# Editing a minibinder against a DUF1566 domain-containing protein

The target is a DUF1566 domain-containing protein.

Target sequence: MTTIPDSIHPSELPEIGQPLADGTFFARHWLNGKEYAYIDLGNSAEFTGEWGEYGQDVGGAVSYRDGASNTVAMAEAGSPIAKQALEIGAGVFIPSALELALLFSAKQAGELPGFSDRWYWSSSQYSANRAFGTGFHDGNTNDLSKTCVLRVRPVRKILILQ

Starting binder: DDDDDADADDDDDDDGISAMMKMLREFIEAYLDGPERKEFMEALPNVSNYFQLNQLWLKFLSYLRRR

Predicted complex (target, then binder):
Amino acid sequence: MTTIPDSIHPSELPEIGQPLADGTFFARHWLNGKEYAYIDLGNSAEFTGEWGEYGQDVGGAVSYRDGASNTVAMAEAGSPIAKQALEIGAGVFIPSALELALLFSAKQAGELPGFSDRWYWSSSQYSANRAFGTGFHDGNTNDLSKTCVLRVRPVRKILILQ
Amino acid sequence: DDDDDADADDDDDDDGISAMMKMLREFIEAYLDGPERKEFMEALPNVSNYFQLNQLWLKFLSYLRRR
């Protein structure tokens, strides 16, 4: 059973594309003044679903960058994909628009396997009716109706200590 | 038989270019400074189609991943 650490020293990080915790390390990225190691949970953790209710504004899911915070807000508002992501494990979330783009970039670089050439949800809301998704064929990002059934590739992040 | 874009057909937006441009501008302002910020901010007005926008977007992500 893999234990998920609360934080990791930079010297313990593997190369991008190698195992870390319960997935594959795909990015080092700064968010809100802290640096995180991002982990792709892989194809086996993928699922599909709707972002949420058409017309329901989820005021806490407006960050284009912070998917963990967005996912909590989505689940509290009744989002089916957010509830499912949180049930996978503590610290699991739906990537924000930016975090999803980093995931796509790692896929294009040959660092991550197991993606479909289909649309994937981010946790970033555009409006009461629409949220951002990314087409994994070409990386195009667009707002889509929250009731679209798209794929979800859940991730986690681990704080990198100085 | 490819249907990878069928579910993304939302016609109330400005073709998706406007939404992606808005996000890219926010990210440029949040993560870049100096010459790199200037480079991307000067490139944005020259984008006139999805292909050009996607190329600029991927270039931005490549830079961001290597910082």
């Amino acid at each position: 059973m893999t234990t998920i650490p609360d934080s990791i020293h930079p010297s313990e990080l593997p190369e991008i594309g190698q195992p870390l915790a319960d997935g594959t390390f795909f990015a080092r990225h700064w968010l809100n003044g802290k640096e995180y190691a991002y982990i792709d949970l892989g194809n086996s953790a993928e699922f599909t679903g709707e972002w949420g209710e058409y017309g329901q504004d989820v005021g806490g899911a407006v960050s284009y960058r912070d998917g963990a915070s967005n996912t909590v807000a989505m689940a509290e508002a009744g989002s089916p994909i957010a509830k499912q992501a949180l049930e996978i494990g503590a610290g699991v979330f739906i990537p924000s628009a930016l975090e999803l783009a980093l995931l796509f970039s790692a896929k294009q670089a040959g660092e991550l396997p197991g993606f479909s050439d289909r649309w994937y949800w981010s946790s970033s809301q555009y409006s009461a009716n629409r949220a951002f998704g990314t087409g994994f064929h070409d990386g195009n990002t667009n707002d889509l109706s929250k009731t679209c059934v798209l794929r979800v590739r859940p991730v986690r992040k681990i704080l990198i200590l100085q | 038989d490819d249907d990878d874009d069928a579910d993304a057909d939302d016609d109330d937006d400005d073709d998706g270019i406007s939404a992606m441009m808005k996000m890219l501008r926010e990210f440029i302002e949040a993560y870049l400074d100096g010459p790199e910020r200037k480079e991307f901010m000067e490139a944005l007005p020259n984008v006139s189609n999805y292909f050009q926008l996607n190329q600029l977007w991927l270039k931005f992500l490549s830079y961001l991943r290597r910082r």

All structures and outcomes here come from computed predictions of the interface, with no affinity measured.

## Along the binder's first helix

Round 1 makes the binder edit G16T, where glycine has no lasting contact. Predicted affinity rises. T16 hydrogen-bonds to target D143, and binder Y50 gains a bond to the target's T141 backbone. A small hydroxyl side chain probably suits this polar strand, and the variant becomes the working design.

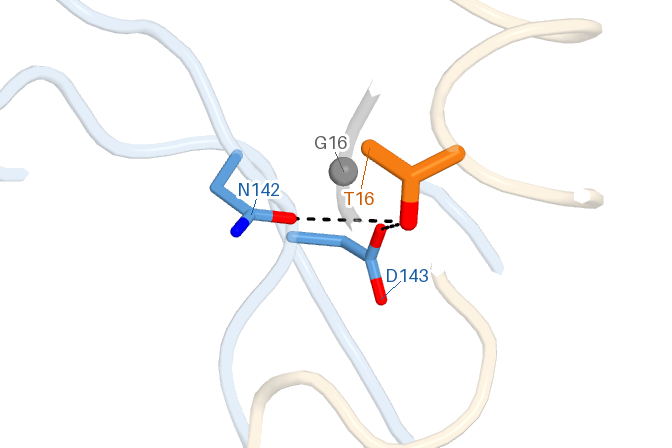
G16T beside target N142 and D143, with the old side chain gray, the new one orange and target residues blue. Here and below, any dashes link polar atoms that lie close in one sampled model; some don't hold up in repeat predictions, and the text doesn't count them.

Round 2 tries Y31D. The tyrosine lies against target H29, W30, R65 and L98, hydrogen-bonding to H29 and the W30 backbone. The edit is predicted to impair binding and is dropped. D31 keeps the H29 bond and pairs with target R65, while binder E26 loses its salt bridge to that arginine. In this setting, trading salt bridges apparently fails to repay the lost ring packing.

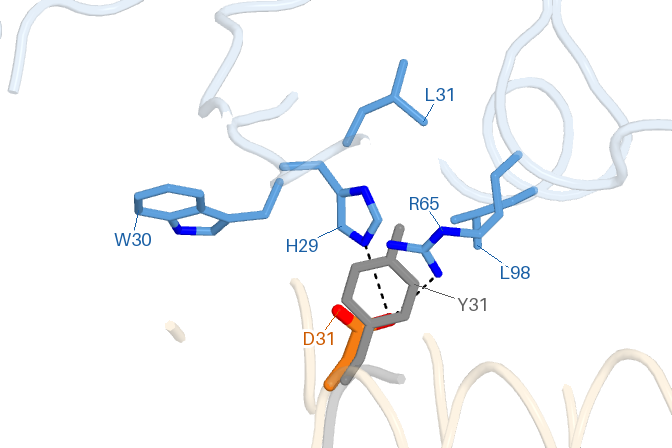
Y31D with target H29, W30, R65 and L98.

Round 3 tests M23L, at a methionine nestled against target Y64, A97 and F132. This is a poorer predicted binder, so M23 stays. Leucine keeps those neighbors and adds target T141, but the binder shifts and T16 loses its bond. A branched side chain may fit less easily than flexible methionine.

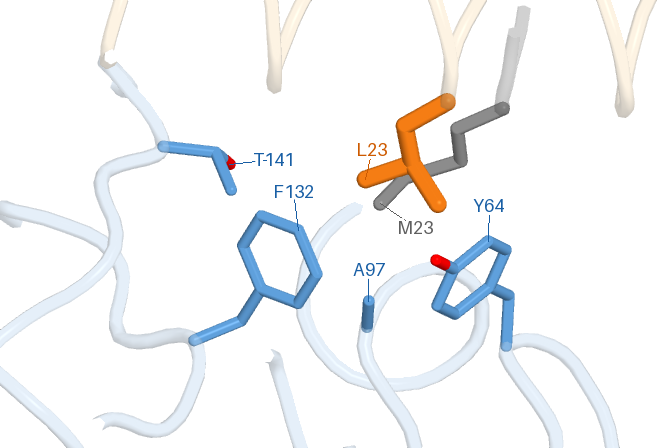
M23L among target Y64, A97, F132 and T141.

Round 4 combines D9N, E26S, F27M and L58V. D9 and E26 form salt bridges with target R130 and R65 respectively, F27 rests on target Y64, R65 and L98, and L58 has no regular partner. Predicted affinity falls sharply, and the set is discarded. M27 keeps the ring's neighbors, but both salt bridges vanish, a plausible cost that cannot be separated from the other edits.

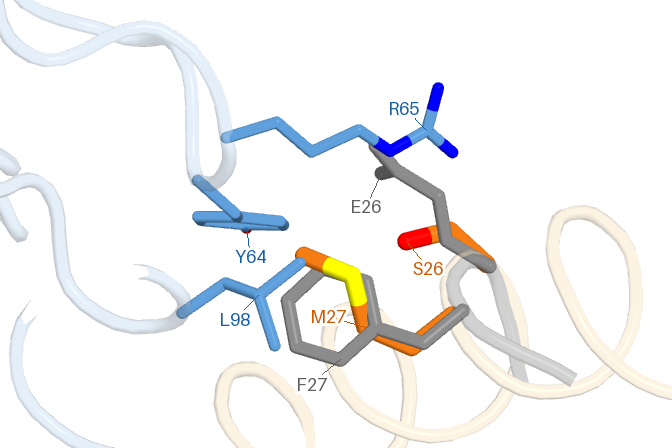
F27M and E26S near target Y64, R65 and L98.

Round 5 brings D10S, E26R, A30Q and L64A. D10 grazes target R130, N142 and D143; E26 pairs with target R65, which A30 brushes; L64 leans on target H29. Together they are expected to hurt badly, and none is kept. No reliable binding arrangement emerges, so repulsion between R26 and the target's arginine is only a guess.

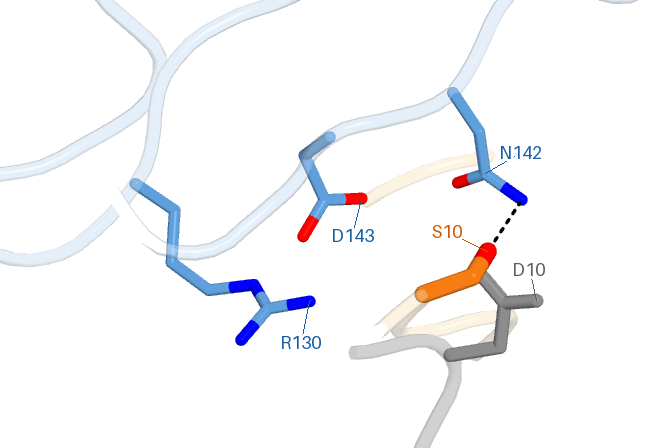
D10S near target R130, N142 and D143.

## The N140–D143 strand and the F132 patch

Round 6 introduces D3A, T16S, M20R and N54Q. D3 has no settled contact, while T16 bonds to target D143, M20 sits on T141 and N54 bonds to N140. The combination is predicted to boost binding and becomes the working design. On the target, A3 now touches T48, S16 bonds to N142, R20 to N140 and the T141 backbone, and Q54 to the D138 and G139 backbone. Richer hydrogen bonding along this strand may explain the gain, though no edit is isolated.

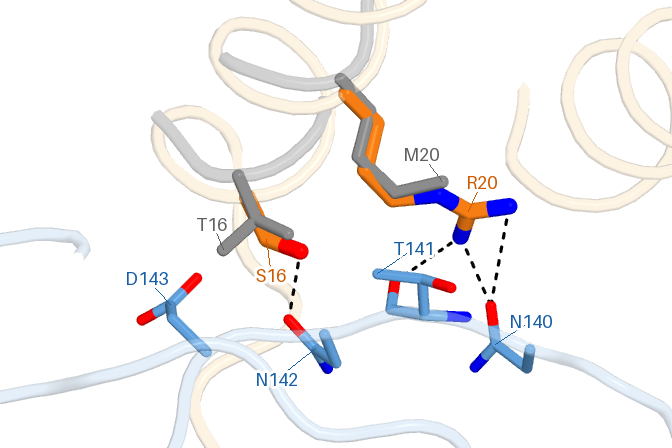
M20R and T16S along target N140, T141, N142 and D143.

Round 7 applies M23L to this design, where methionine still touches target Y64, A97 and F132. Predicted affinity falls steeply, and the edit is set aside. Leucine again adds target T141, while binder E26 and F27 lose their hold on target R65. The branch may be disturbing how the rest of the helix sits.

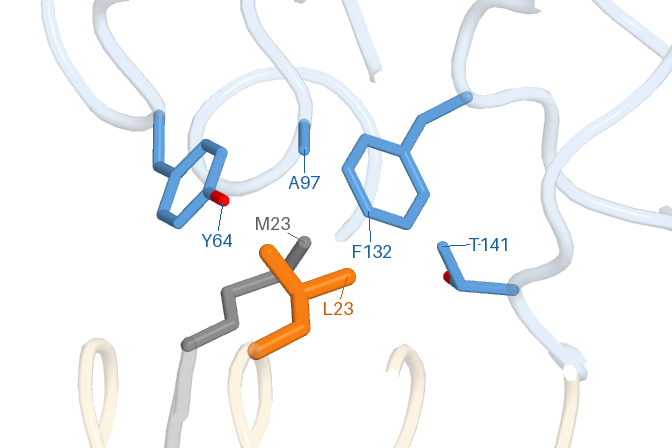
M23L with target Y64, A97, F132 and T141.

Round 8 pairs D10V with M23L, replacing a hydrogen-bond partner of target N142 and the same packed methionine. The result is a much poorer predicted binder and is not kept. V10 rests on target N142, and binder Y31 loses contact with target W30. Leucine alone already carries a large penalty, which valine does not rescue.

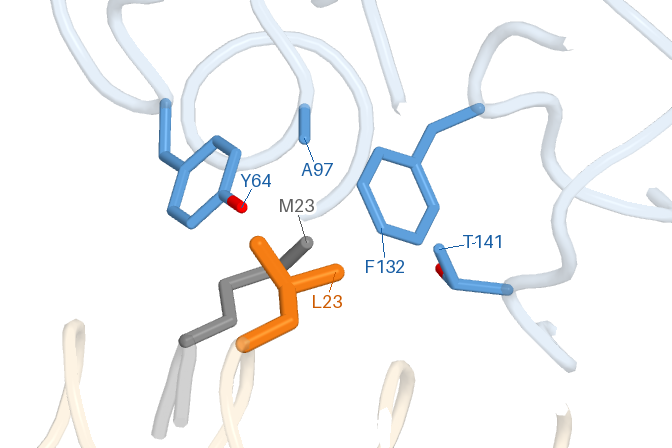
M23L against target Y64, A97, F132 and T141.

Round 9 makes D5P, A19L and Y31D. D5 skims target R118, A19 touches target Y126 and F132, and Y31 covers target H29, W30, R65 and L98. The trio is predicted to diminish binding greatly and is dropped. P5 settles on target D117, R118 and W119, L19 keeps alanine's neighbors, and D31 retains only a salt bridge to target R65. The binder shifts, perhaps because proline reshapes its loop, but the cause is unresolved.

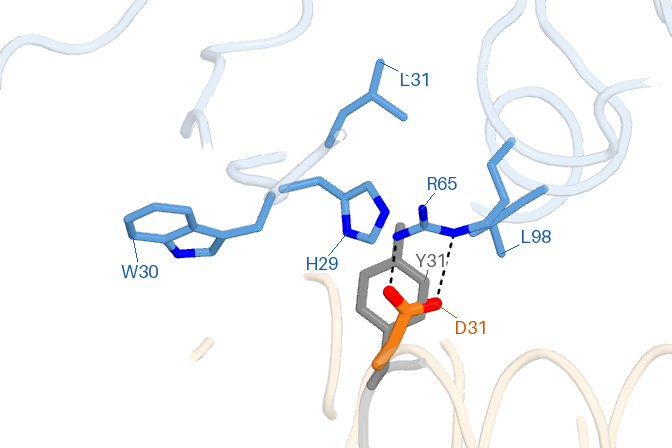
Y31D beside target H29, W30, R65 and L98.

## The binder's third helix and the target's A101–E111 stretch

Round 10 tries D10F, D12E, D15P and R65P. D10 bonds to target N142, D12 is unengaged, and D15 grazes target Y126. Binder R65 lies on target S105 and pairs with E111. Predicted affinity falls, leaving the working design unchanged. The pose moves and P15 makes a backbone bond to target Y126, but F10, E12 and P65 find no stable partners. Proline removes a salt bridge and tends to break helices, so P65 is a reasonable suspect.

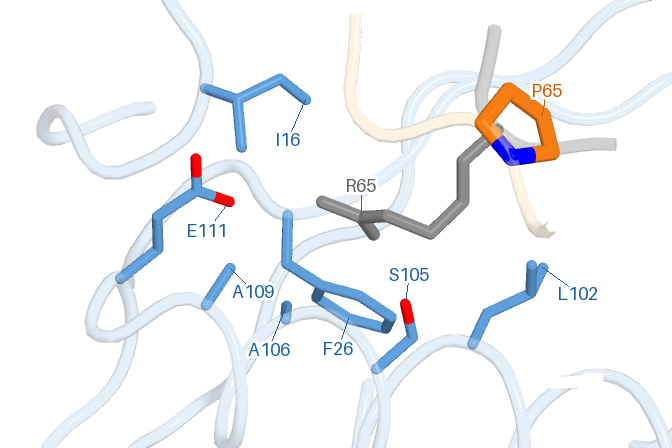
R65P near target L102, S105, A106 and E111.

Round 11 combines F60L and R65V. F60 just reaches target L98, and binder R65 holds target S105 and E111. The pair is expected to hurt considerably and is discarded. L60 makes no lasting contact, V65 keeps only S105, and the binder repositions. Losing the E111 pairing is common to this round and the last, suggesting that the arginine matters, although neither isolates it.

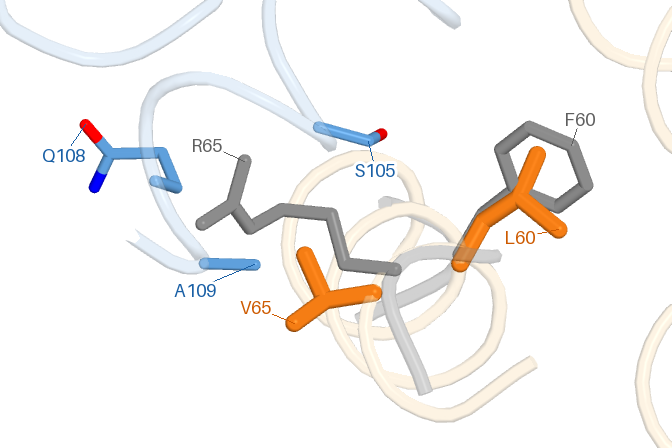
R65V and F60L near target S105, Q108 and A109, with the old binder laid onto the new pose.

Round 12 tests D11G, K22E and L61V. D11 sits near the like-charged target D143, K22 brushes target Y64, and L61 rests on target A101. Predicted affinity holds about level, and the edits are not adopted. G11 removes the charge clash, E22 is unengaged, and V61 touches target A101 and L102. A smaller aliphatic residue seems tolerable there.

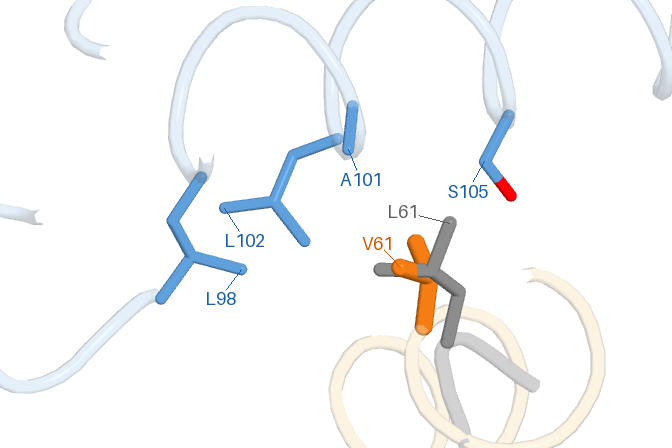
L61V with target L98, A101, L102 and S105.

Round 13 makes L61Y alone, at that same contact with target A101. It is predicted to impair binding severely, so leucine stays. Tyrosine reaches target F104 and bonds to the G139 backbone, but the pose shifts and binder E26 and F27 lose contacts around target R65. The ring is probably too bulky to fit without displacing the binder.

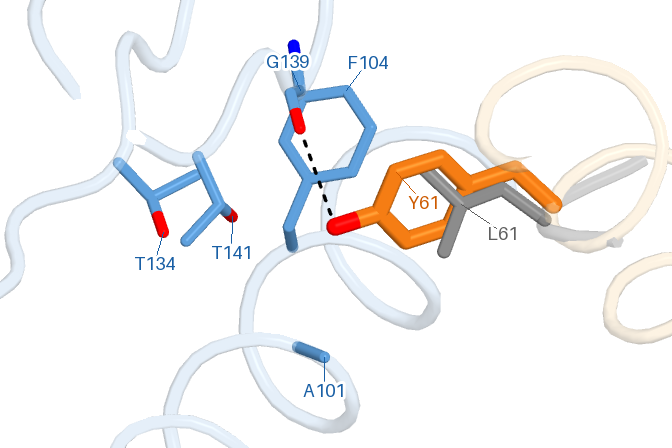
L61Y near target A101, F104 and G139, with the old binder laid onto the new pose.

## The polar edges and the L98 patch

Round 14 brings A19L, R20N and Y31D. A19 touches target Y126 and F132, R20 bonds to target N140 and the T141 backbone, and Y31 covers target H29, W30, R65 and L98. Predicted affinity rises, making this the working design. L19 lies on target F132 and N142, N20 preserves arginine's bonds, and D31 pairs with target R65. Round 9 shared two of these edits, so having N20, or lacking P5, evidently changes the result. The shorter asparagine may let the helix seat differently.

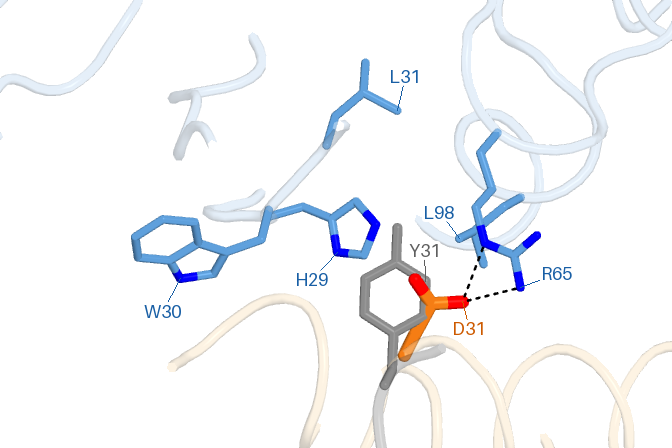
Y31D among target H29, W30, R65 and L98.

Round 15 tries A3F, F27Y, D31Y and R66H. A3 grazes target L150, F27 rests on target Y64, R65 and L98, D31 pairs with target R65, and R66 touches target I16 and pairs with E111. Predicted binding barely changes, and the working design stands. Y31 recovers its broad packing, but both salt bridges go, Y27 misses target R65, and F3 is unengaged. Gains and losses may cancel.

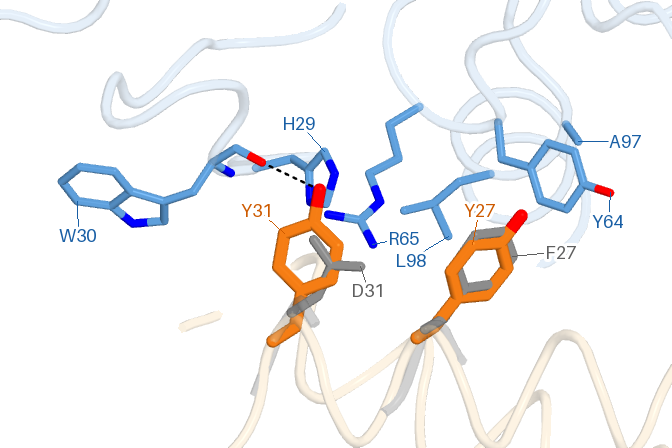
D31Y and F27Y with target H29, W30, Y64, R65 and L98.

Round 16 pairs D15Y with F27Y. D15 has no regular partner, and F27 lies on target Y64, R65 and L98. This is a better predicted binder, and both edits carry forward. Y15 leans on and hydrogen-bonds to target D143, while Y27 keeps phenylalanine's packing and adds a bond to the target's L98 backbone. Either tyrosine could supply the gain.

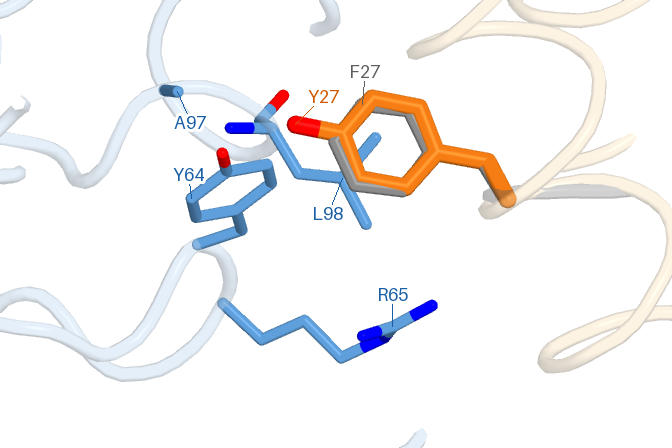
F27Y with target Y64, R65, A97 and L98.

Round 17 makes D10T, E26Y, D31N and Q54Y. D10 is now unengaged, and E26 skims target Y64 and R65. D31 bonds to target H29 and pairs with target R65, while Q54 bonds to the target's D138 backbone. Predicted affinity is essentially unchanged, so nothing is kept. On the target, T10 touches N142, Y26 touches Y64, N31 bonds to R65, and Y54 reaches F104, D138 and Q108. The new packing may just offset the lost salt bridge.

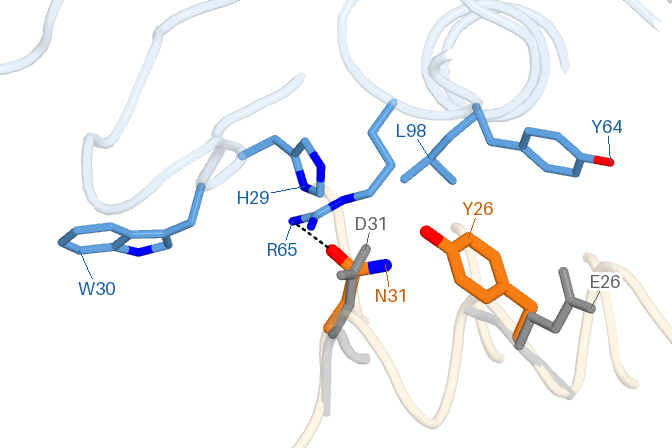
D31N and E26Y near target H29, Y64 and R65.

Round 18 tests L61K, where leucine now fits against target A101, L102 and S105. Predicted affinity falls drastically, and the edit is dropped. No trustworthy pose is found. Burying a charge against this largely nonpolar surface is the likely problem.

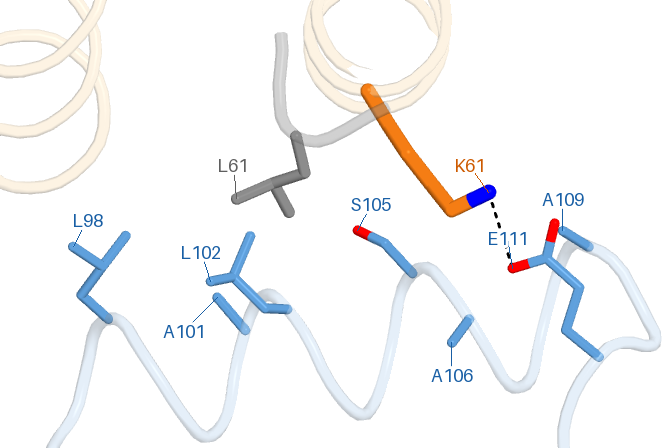
L61K near target L98, A101, L102 and S105.

Round 19 combines S16T, N46R and Y50Q. S16 bonds to target N140, N46 has no steady partner, and Y50 bonds to target D138 and rests on N140. The set is expected neither to help nor to hurt, and is not adopted. T16 bonds to target N142, Q50 takes up N140 as binder N20 releases it, and R46 stays unengaged. These polar partners appear fairly interchangeable.

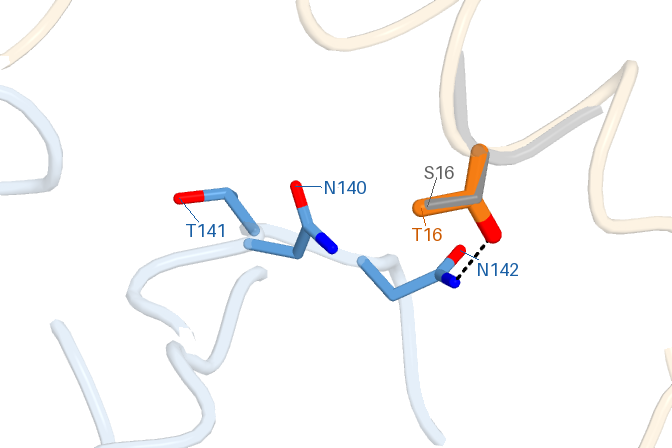
S16T beside target N140, T141 and N142.

## The whole interface

The best design comes from round 16 and carries D3A, D15Y, G16S, A19L, M20N, F27Y, Y31D and N54Q. It is a far better predicted binder than the start, with a confidently modelled interface.

Final binder: DDADDADADDDDDDYSISLNMKMLREYIEADLDGPERKEFMEALPNVSNYFQLQQLWLKFLSYLRRR

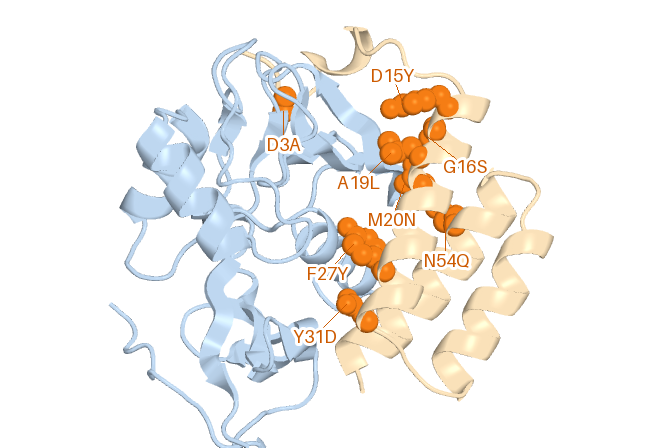
The final complex, with the target pale blue, the binder pale orange and side chains that differ from the start as orange spheres.

The predictions favor nonpolar anchors of the right shape: methionine at binder position 23 against target Y64 and T141, an aromatic ring at 27 over target L98, and leucine, or perhaps valine, at 61 against target A101 and L102. Binder L19 and L64 extend this packing.

Along target D138–D143, they favor hydrogen-bonding side chains at binder positions 15, 16, 20, 50 and 54, with some freedom of identity. At the edges, they support keeping binder R65 and R66 near target E111, and D9 near target R130, though no round isolates these. Position 31 can take tyrosine or aspartate, depending on the rest of the design.

The clearest predicted liabilities are leucine at 23 and a bulky ring or lysine at 61. Extra contacts are a poor guide when they come at the cost of displacing the binder.